# Mutations in an antibody Fv against Actinophytocola glutaredoxin

Target, glutaredoxin from Actinophytocola: MIGRVGGVIVRDRGPVTDRTQLFGAEWCGDCRRTRSWLRRHEVPFVEYDTDADPDVRSRAEELAGGRTNIPVVLTPDGTVLVEPTSVELASVLSTHGARRGRSGCR

Starting Fv, numbered sequentially along each chain: VH: QVQLVQSGAEVKKPGASVKVSCKASGYNVTIGSIHWVRQAPGQRLEWMGDILFGVGKTGYNQKFKGRVTITRDTSASTAYMELSSLRSEDTAVYYCARYGLSSLDSWGQGTLVTVSS VL: DIVMTQSPLSLPVTPGEPASISCRSRQSLLRWSGYNALAWYLQKPGQSPQLLIYKASNRFSGVPDRFSGSGSGTDFTLKISRVEAEDVGVYYCFQNQQRPWTFGGGTKLEIK

Backbone model:
Amino acid sequence: MIGRVGGVIVRDRGPVTDRTQLFGAEWCGDCRRTRSWLRRHEVPFVEYDTDADPDVRSRAEELAGGRTNIPVVLTPDGTVLVEPTSVELASVLSTHGARRGRSGCR
Amino acid sequence: QVQLVQSGAEVKKPGASVKVSCKASGYNVTIGSIHWVRQAPGQRLEWMGDILFGVGKTGYNQKFKGRVTITRDTSASTAYMELSSLRSEDTAVYYCARYGLSSLDSWGQGTLVTVSS
Amino acid sequence: DIVMTQSPLSLPVTPGEPASISCRSRQSLLRWSGYNALAWYLQKPGQSPQLLIYKASNRFSGVPDRFSGSGSGTDFTLKISRVEAEDVGVYYCFQNQQRPWTFGGGTKLEIK
């Protein structure tokens, strides 16, 4: 899959990564809010555009149990969030968990 | 090799509850969902609901809302479907299935639940 | 709920002959991304359903190439180019465009 880090195109090379994966679209308001939350809280993430690649769209839907809602967030520990609120993001991706995951401490 | 192995057949009285288990193996069960589908004798398949395994979020067919509860135990890689206030028309084979390839691509062997007085 | 209607309900076939099963949905199954949220299953006697076709036209791994799916929107067809004895069972179409997800009423394929 082809993703973005800070707007720069990257390729995801495997099913396990030390970065949070954001599946969404730039025009999607909820996706923009989630992206902004991740940036403000300095959570490392890669973003995949569900409009750009049918395989990305299929992957997001598979993670979400057939739900077509975006954004879909996959954490490094395998937790899937669908259209998360700020509270849900914080509970799963808090400073103690998300930014210090497999990539280490701040 | 994805496998979904369900608990054995059950015989219940009207008004009772049943809880069917579905143990998943052969893939990372924490990523994705398990769905429940039933089939009464001679009838079409009927989707009941699902659970996102990692976070435990559920979705239900409105027809069963209030009587069906779907849960999971992440340490056991097992999903559960509990149906309460059983009636004779709930006699069916209950299946669990994994969502993949924009469909239900792997199915358990089915669990016959018979509700009779 | 999206109503799924299959025809025929019963399909007796001579071995080696083709078979065709129709599925109609009351609402379009075409997704914005360009694929149809339509699958075909076979339930052999005494067995769990097994996936044959996903996204209307893609064969699942291990499904013989005599099976093919076509159609878009509201009209879909499953074809078997040459029926074999092992193809006996009930065929269901399935939509996951909109929850609750729904199945067709089934088409029982029998060898005559």

Every structure and outcome here was computed, and none was measured at the bench.

1. Following heavy-chain S33T+G100K, the complex was predicted to be more stable, and this mutant became the parent. Where S33 had only grazed target G65, the larger threonine packed against it. G100 had hardly reached target E62, whereas lysine formed a salt bridge with it. Heavy-chain L52 also gained packing on target V80 and V82, while heavy-chain H35 lost its hydrogen bond to the target G65 backbone. Neither mutation can be credited alone.

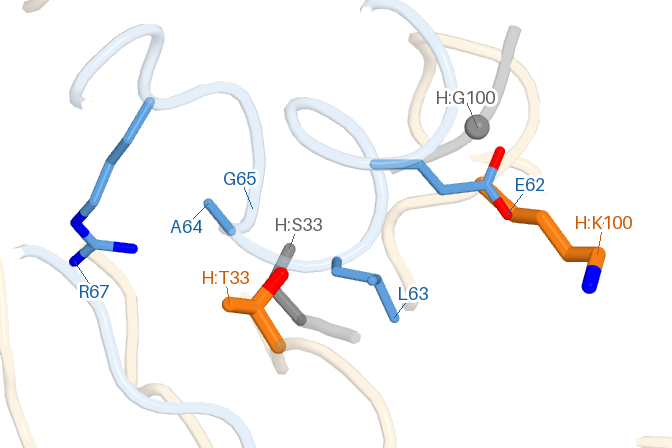
Heavy-chain S33T+G100K near target E62 and G65, with old side chains gray, new ones orange and target residues blue. In every panel, a dashed line is a polar contact in that particular model; only those that persist from model to model count as bonds in the text.

2. Heavy-chain N28D+S102T fell far short of the parent in predicted binding. N28 had brushed target D77, but aspartate kept no steady contact, perhaps because the two acids repelled each other. Position 102 stayed marginally in touch with target E62.

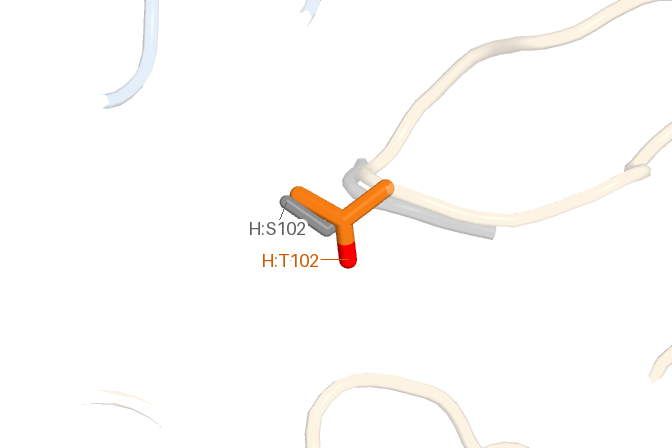
Heavy-chain S102T, with no target residue close enough to draw.

3. Heavy-chain I31V+L101M was probably indistinguishable from the parent in modelled affinity and was not kept. Valine packed against target G78 as isoleucine had. Position 101 still hydrogen-bonded to target E62 through its own backbone, which asks little of the side chain.

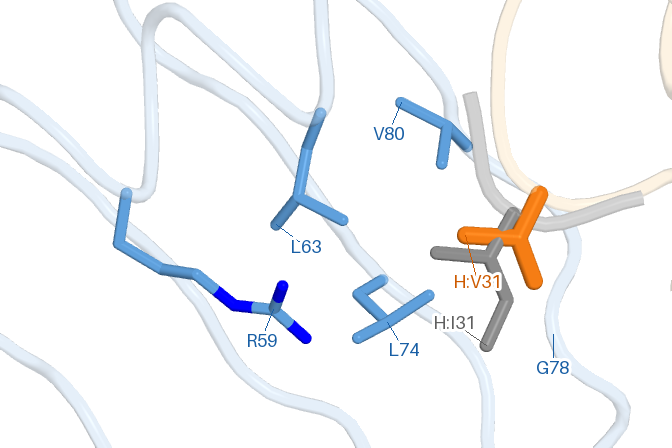
Heavy-chain I31V near target L74, G78 and V80.

4. The heavy-chain T58A+Y99F mutant's predicted grip was no tighter or looser, so the parent stayed. Position 58 still only skirted target R67. Phenylalanine kept the packing on target G65 and G66, though not E62, suggesting that the hydroxyl was dispensable. Elsewhere, heavy-chain K57 gained a salt bridge to target E88, and light-chain R31 packed against target E61.

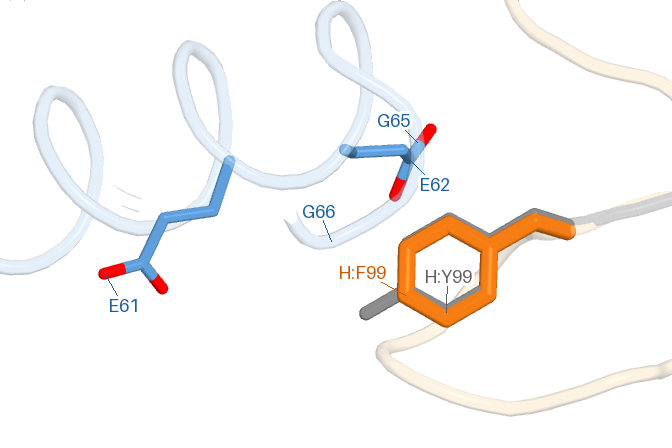
Heavy-chain Y99F near target E62, G65 and G66.

5. For heavy-chain L101N, the computed verdict was an equivalent binder, and leucine stayed. The bond from its backbone to target E62 survived even this switch to a polar side chain.

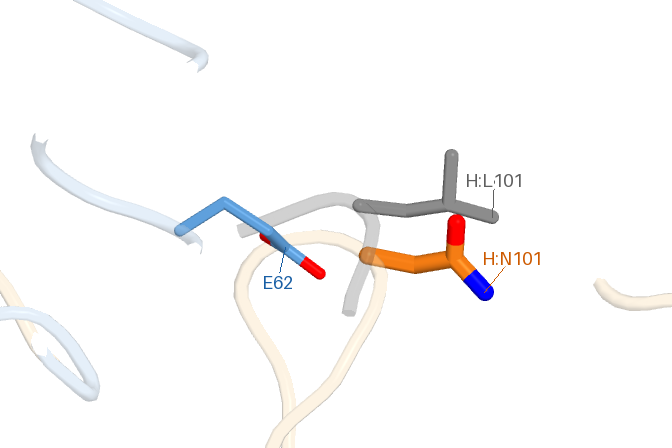
Heavy-chain L101N beside target E62.

6. Carrying heavy-chain Y99N, the Fv was predicted to bind far worse than the parent. Tyrosine had lain against target E62, G65 and G66, and without it the Fv could not be placed with confidence. Glycines leave backbone exposed for a flat ring to cover, which a small amide presumably could not do.

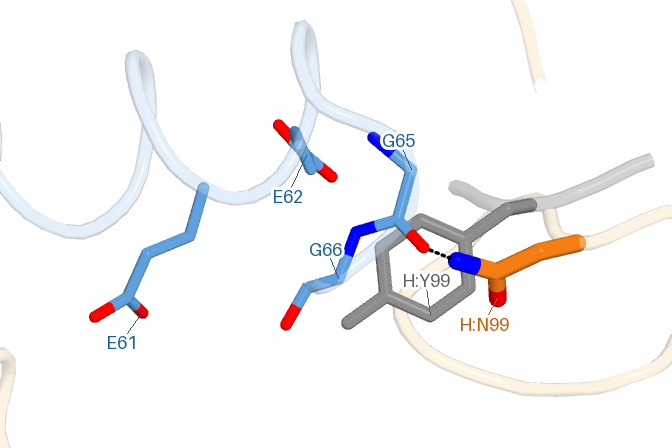
Heavy-chain Y99N near target E62, G65 and G66.

7. With heavy-chain G32S+Y99D, the modelled complex was far less stable and had no reliable pose. G32 had made only glancing contact with target L63 and V80. Losing the ring at 99 could suffice as an explanation, and an acid near target E62 may have added repulsion.

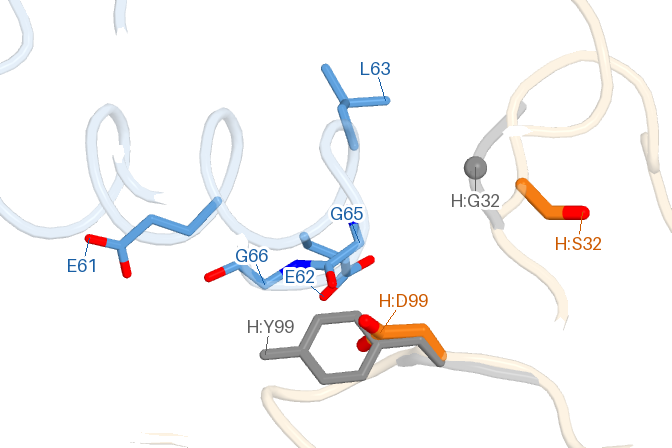
Heavy-chain G32S+Y99D laid onto the parent's pose, near target E62, L63, G65 and G66.

8. Light-chain S33D matched the parent in predicted binding and was set aside. Serine had skimmed target P54, R57 and S58, while aspartate skimmed only P54 and formed no salt bridge with R57.

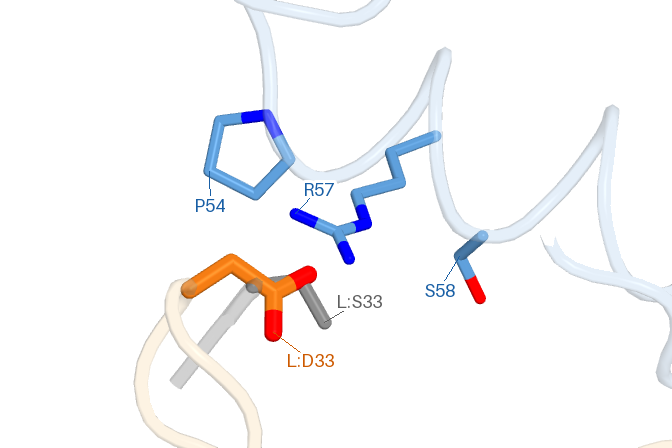
Light-chain S33D near target P54, R57 and S58.

9. Heavy-chain D50L+L52H was flagged in the prediction as probably far looser than the parent. D50 had formed a salt bridge with target R67, and L52 had nestled against target A64, R67, V80 and V82. The pair removed a charge and made a hydrophobic contact more polar, and either could explain why no convincing pose emerged.

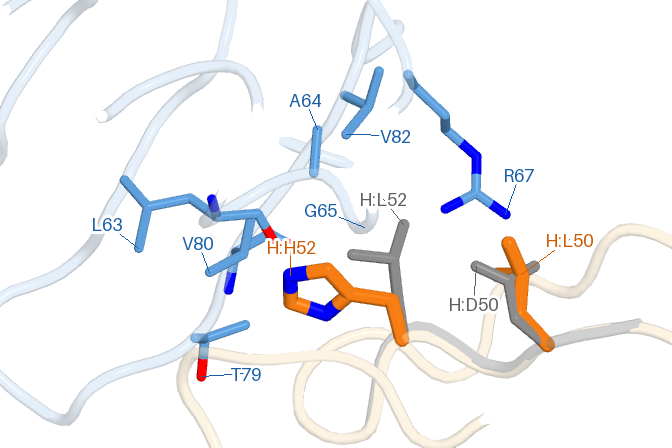
Heavy-chain D50L+L52H laid onto the parent's pose, near target A64, R67, V80 and V82.

10. The heavy-chain L52A mutant's predicted grip was far looser, and its placement was uncertain. This isolated the leucine's contribution: a methyl group was probably too short to reach the hydrophobic patch at target V80 and V82.

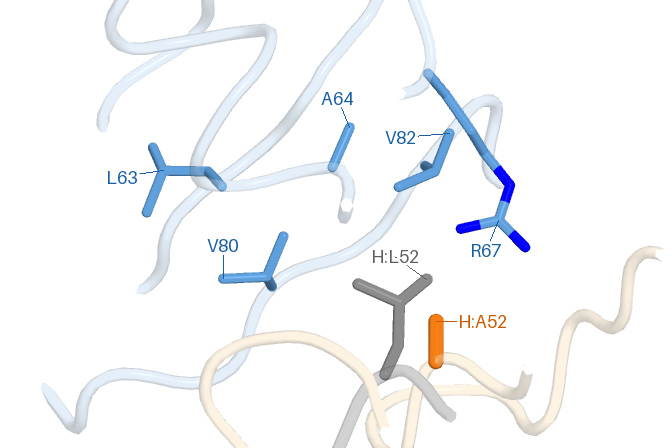
Heavy-chain L52A near target A64, R67, V80 and V82.

11. For heavy-chain L52G+G54S, the computed verdict was a severely impaired binder, with no trustworthy pose. G54 had scarcely touched target T79, so stripping away the leucine side chain was the likelier cause, in line with the alanine result.

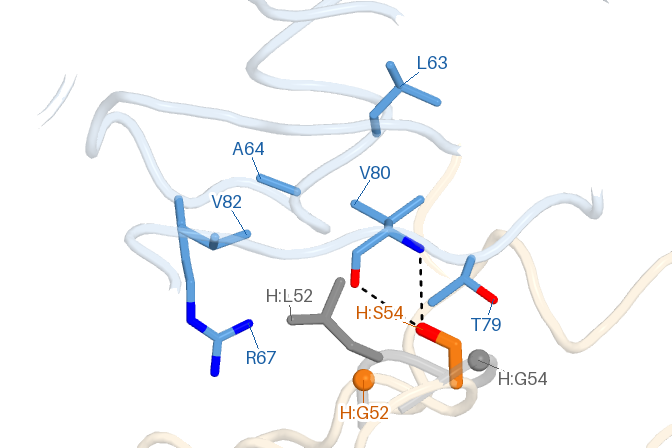
Heavy-chain L52G+G54S near target T79, V80 and V82.

12. Carrying heavy-chain D50N+Y99E, the Fv was expected to bind far worse and found no clear pose. Asparagine kept roughly the shape of aspartate without the charge that paired with target R67. Glutamate replaced the ring over target G65 and G66 with an acid, probably unwelcome beside target E62.

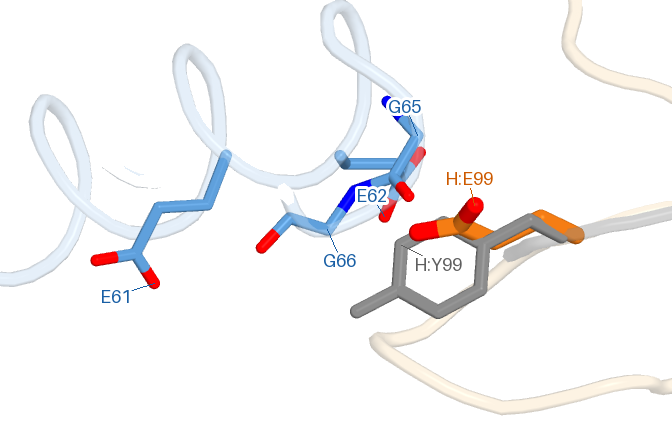
Heavy-chain Y99E laid onto the parent's pose, near target E61, E62, G65 and G66.

13. Following light-chain R99N, the complex was predicted to be about equally stable, and arginine was retained. It had hydrogen-bonded to the target G65 backbone and leaned on target R67 despite their like charges. Asparagine made no lasting contact, while the heavy-chain S102 backbone gained a bond to target E62. That bond and relief from repulsion may have offset the losses.

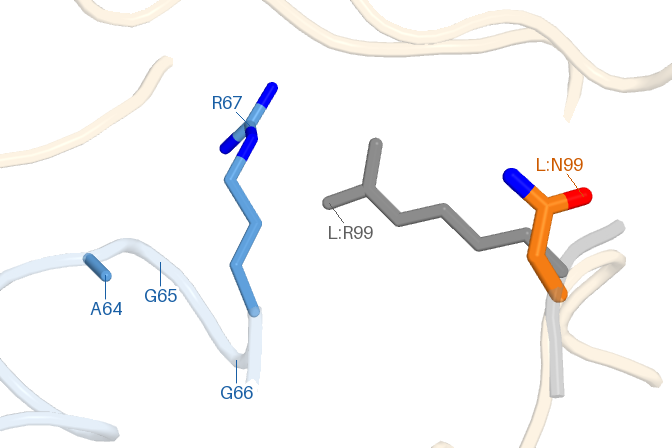
Light-chain R99N near target G65 and R67.

14. Heavy-chain D50M + light-chain S33E greatly underperformed the parent in the prediction, leaving the pose unresolved. Since an acid had been tolerated at light-chain 33, suspicion fell on methionine, which could not replace the salt bridge to target R67.

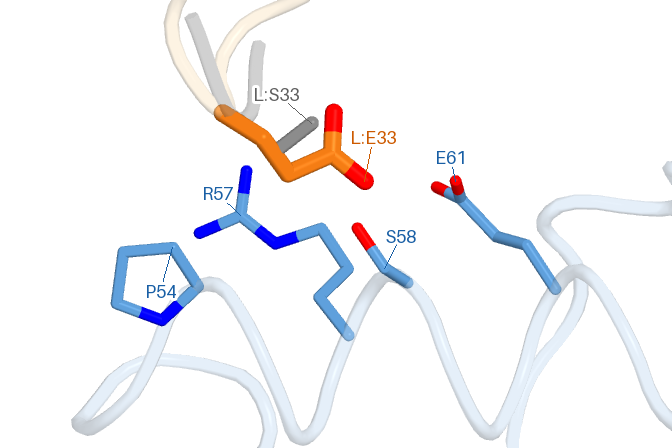
Light-chain S33E laid onto the parent's pose, near target P54, R57, S58 and E61.

15. Heavy-chain V55N + light-chain W32Y was modelled as probably tighter and became the parent. V55 had simply packed against target L81. Asparagine kept that contact, added packing on target E88, and hydrogen-bonded to E88 and the target V82 backbone, as suits an amide beside a strand. Light-chain W32 had rested on target D51 and R57, whereas tyrosine held no steady contact. Heavy-chain N28 gained a bond to the target D77 backbone, and heavy-chain T30 packed on target T79 and paired backbones with V80, though heavy-chain L52 lost target A64. The contacts pointed to N55, but it was not tested alone.

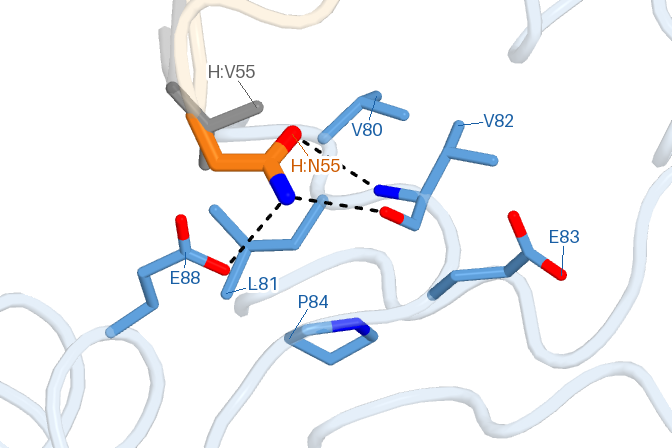
Heavy-chain V55N near target L81, V82 and E88, with the old binder laid onto the new pose.

16. The light-chain Y35H mutant's predicted grip was tighter than before, and it was carried forward. Tyrosine had by now only grazed target S58 and E61, and histidine made no persistent contact, so the benefit looked indirect. Light-chain Y32 now packed on target P54 and hydrogen-bonded to the S58 backbone, while the heavy-chain K57 backbone bonded to target R67. The smaller ring may have let the loops settle closer.

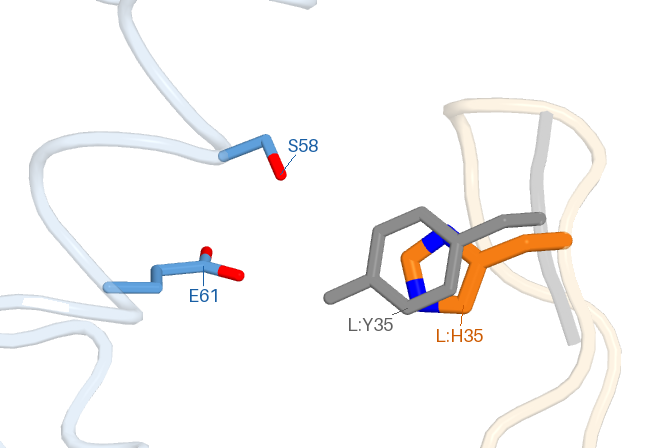
Light-chain Y35H near target S58 and E61.

17. For heavy-chain T33Q+D50W, the computed verdict was a much poorer binder, without a dependable pose. T33 had fitted against target G65, and D50 had paired with target R67. Both replacements were bulkier, so crowding may have compounded the lost charge.

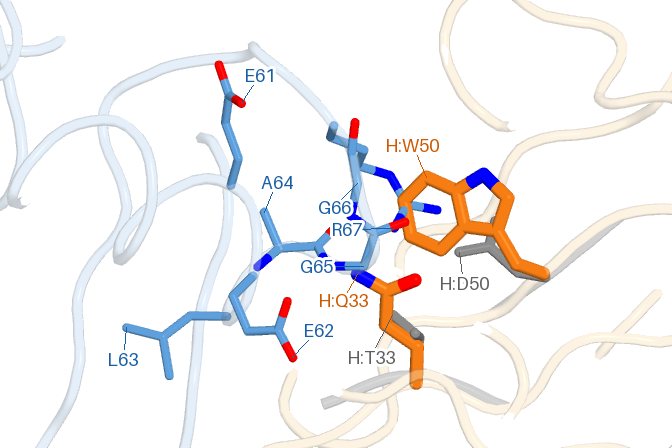
Heavy-chain T33Q+D50W laid onto the parent's pose, near target G65, G66 and R67.

The best design was mutant 16, predicted to bind far better than the start through a confidently modelled interface. It carried heavy-chain S33T+V55N+G100K and light-chain W32Y+Y35H: VH: QVQLVQSGAEVKKPGASVKVSCKASGYNVTIGTIHWVRQAPGQRLEWMGDILFGNGKTGYNQKFKGRVTITRDTSASTAYMELSSLRSEDTAVYYCARYKLSSLDSWGQGTLVTVSS VL: DIVMTQSPLSLPVTPGEPASISCRSRQSLLRYSGHNALAWYLQKPGQSPQLLIYKASNRFSGVPDRFSGSGSGTDFTLKISRVEAEDVGVYYCFQNQQRPWTFGGGTKLEIK

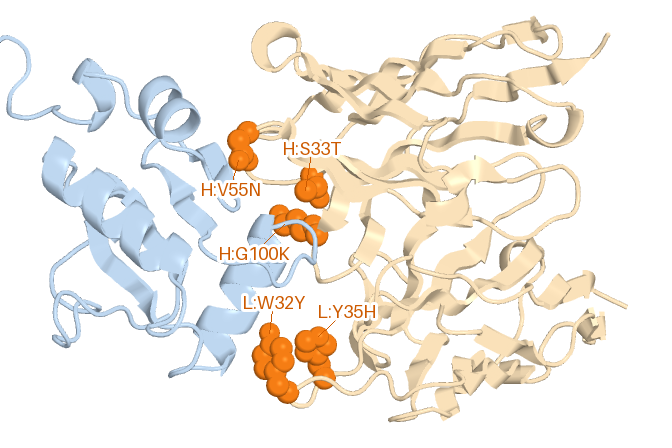
The final complex, with the target pale blue, the binder pale orange and side chains that differ from the start as orange spheres.

The predictions favored an aromatic ring at heavy-chain 99 over target G65 and G66, and leucine at heavy-chain 52 against target V80 and V82. Shrinking either alone was very costly. They also appeared to favor an acid at heavy-chain 50 facing target R67: every mutant lacking it fared far worse, although each carried a second mutation.

Around that core, they favored heavy-chain T33 against target G65 and heavy-chain N55 bonding to target V82 and E88, each introduced as half of a pair. Heavy-chain K100 arrived with T33, but its salt bridge was not among the final contacts. Heavy-chain N28, T30 and I31 held the target backbone between D77 and V80. On the target helix, light-chain R31 and Y32 engaged E61, with histidine preferred to tyrosine at light-chain 35.

Heavy-chain 31, 58 and 101 and light-chain 33 and 99 each accepted a replacement without predicted gain. The changes to avoid were small or polar residues at heavy-chain 52, nonaromatic polar ones at heavy-chain 99, loss of the charge at heavy-chain 50 and, more tentatively, an acid at heavy-chain 28 beside target D77.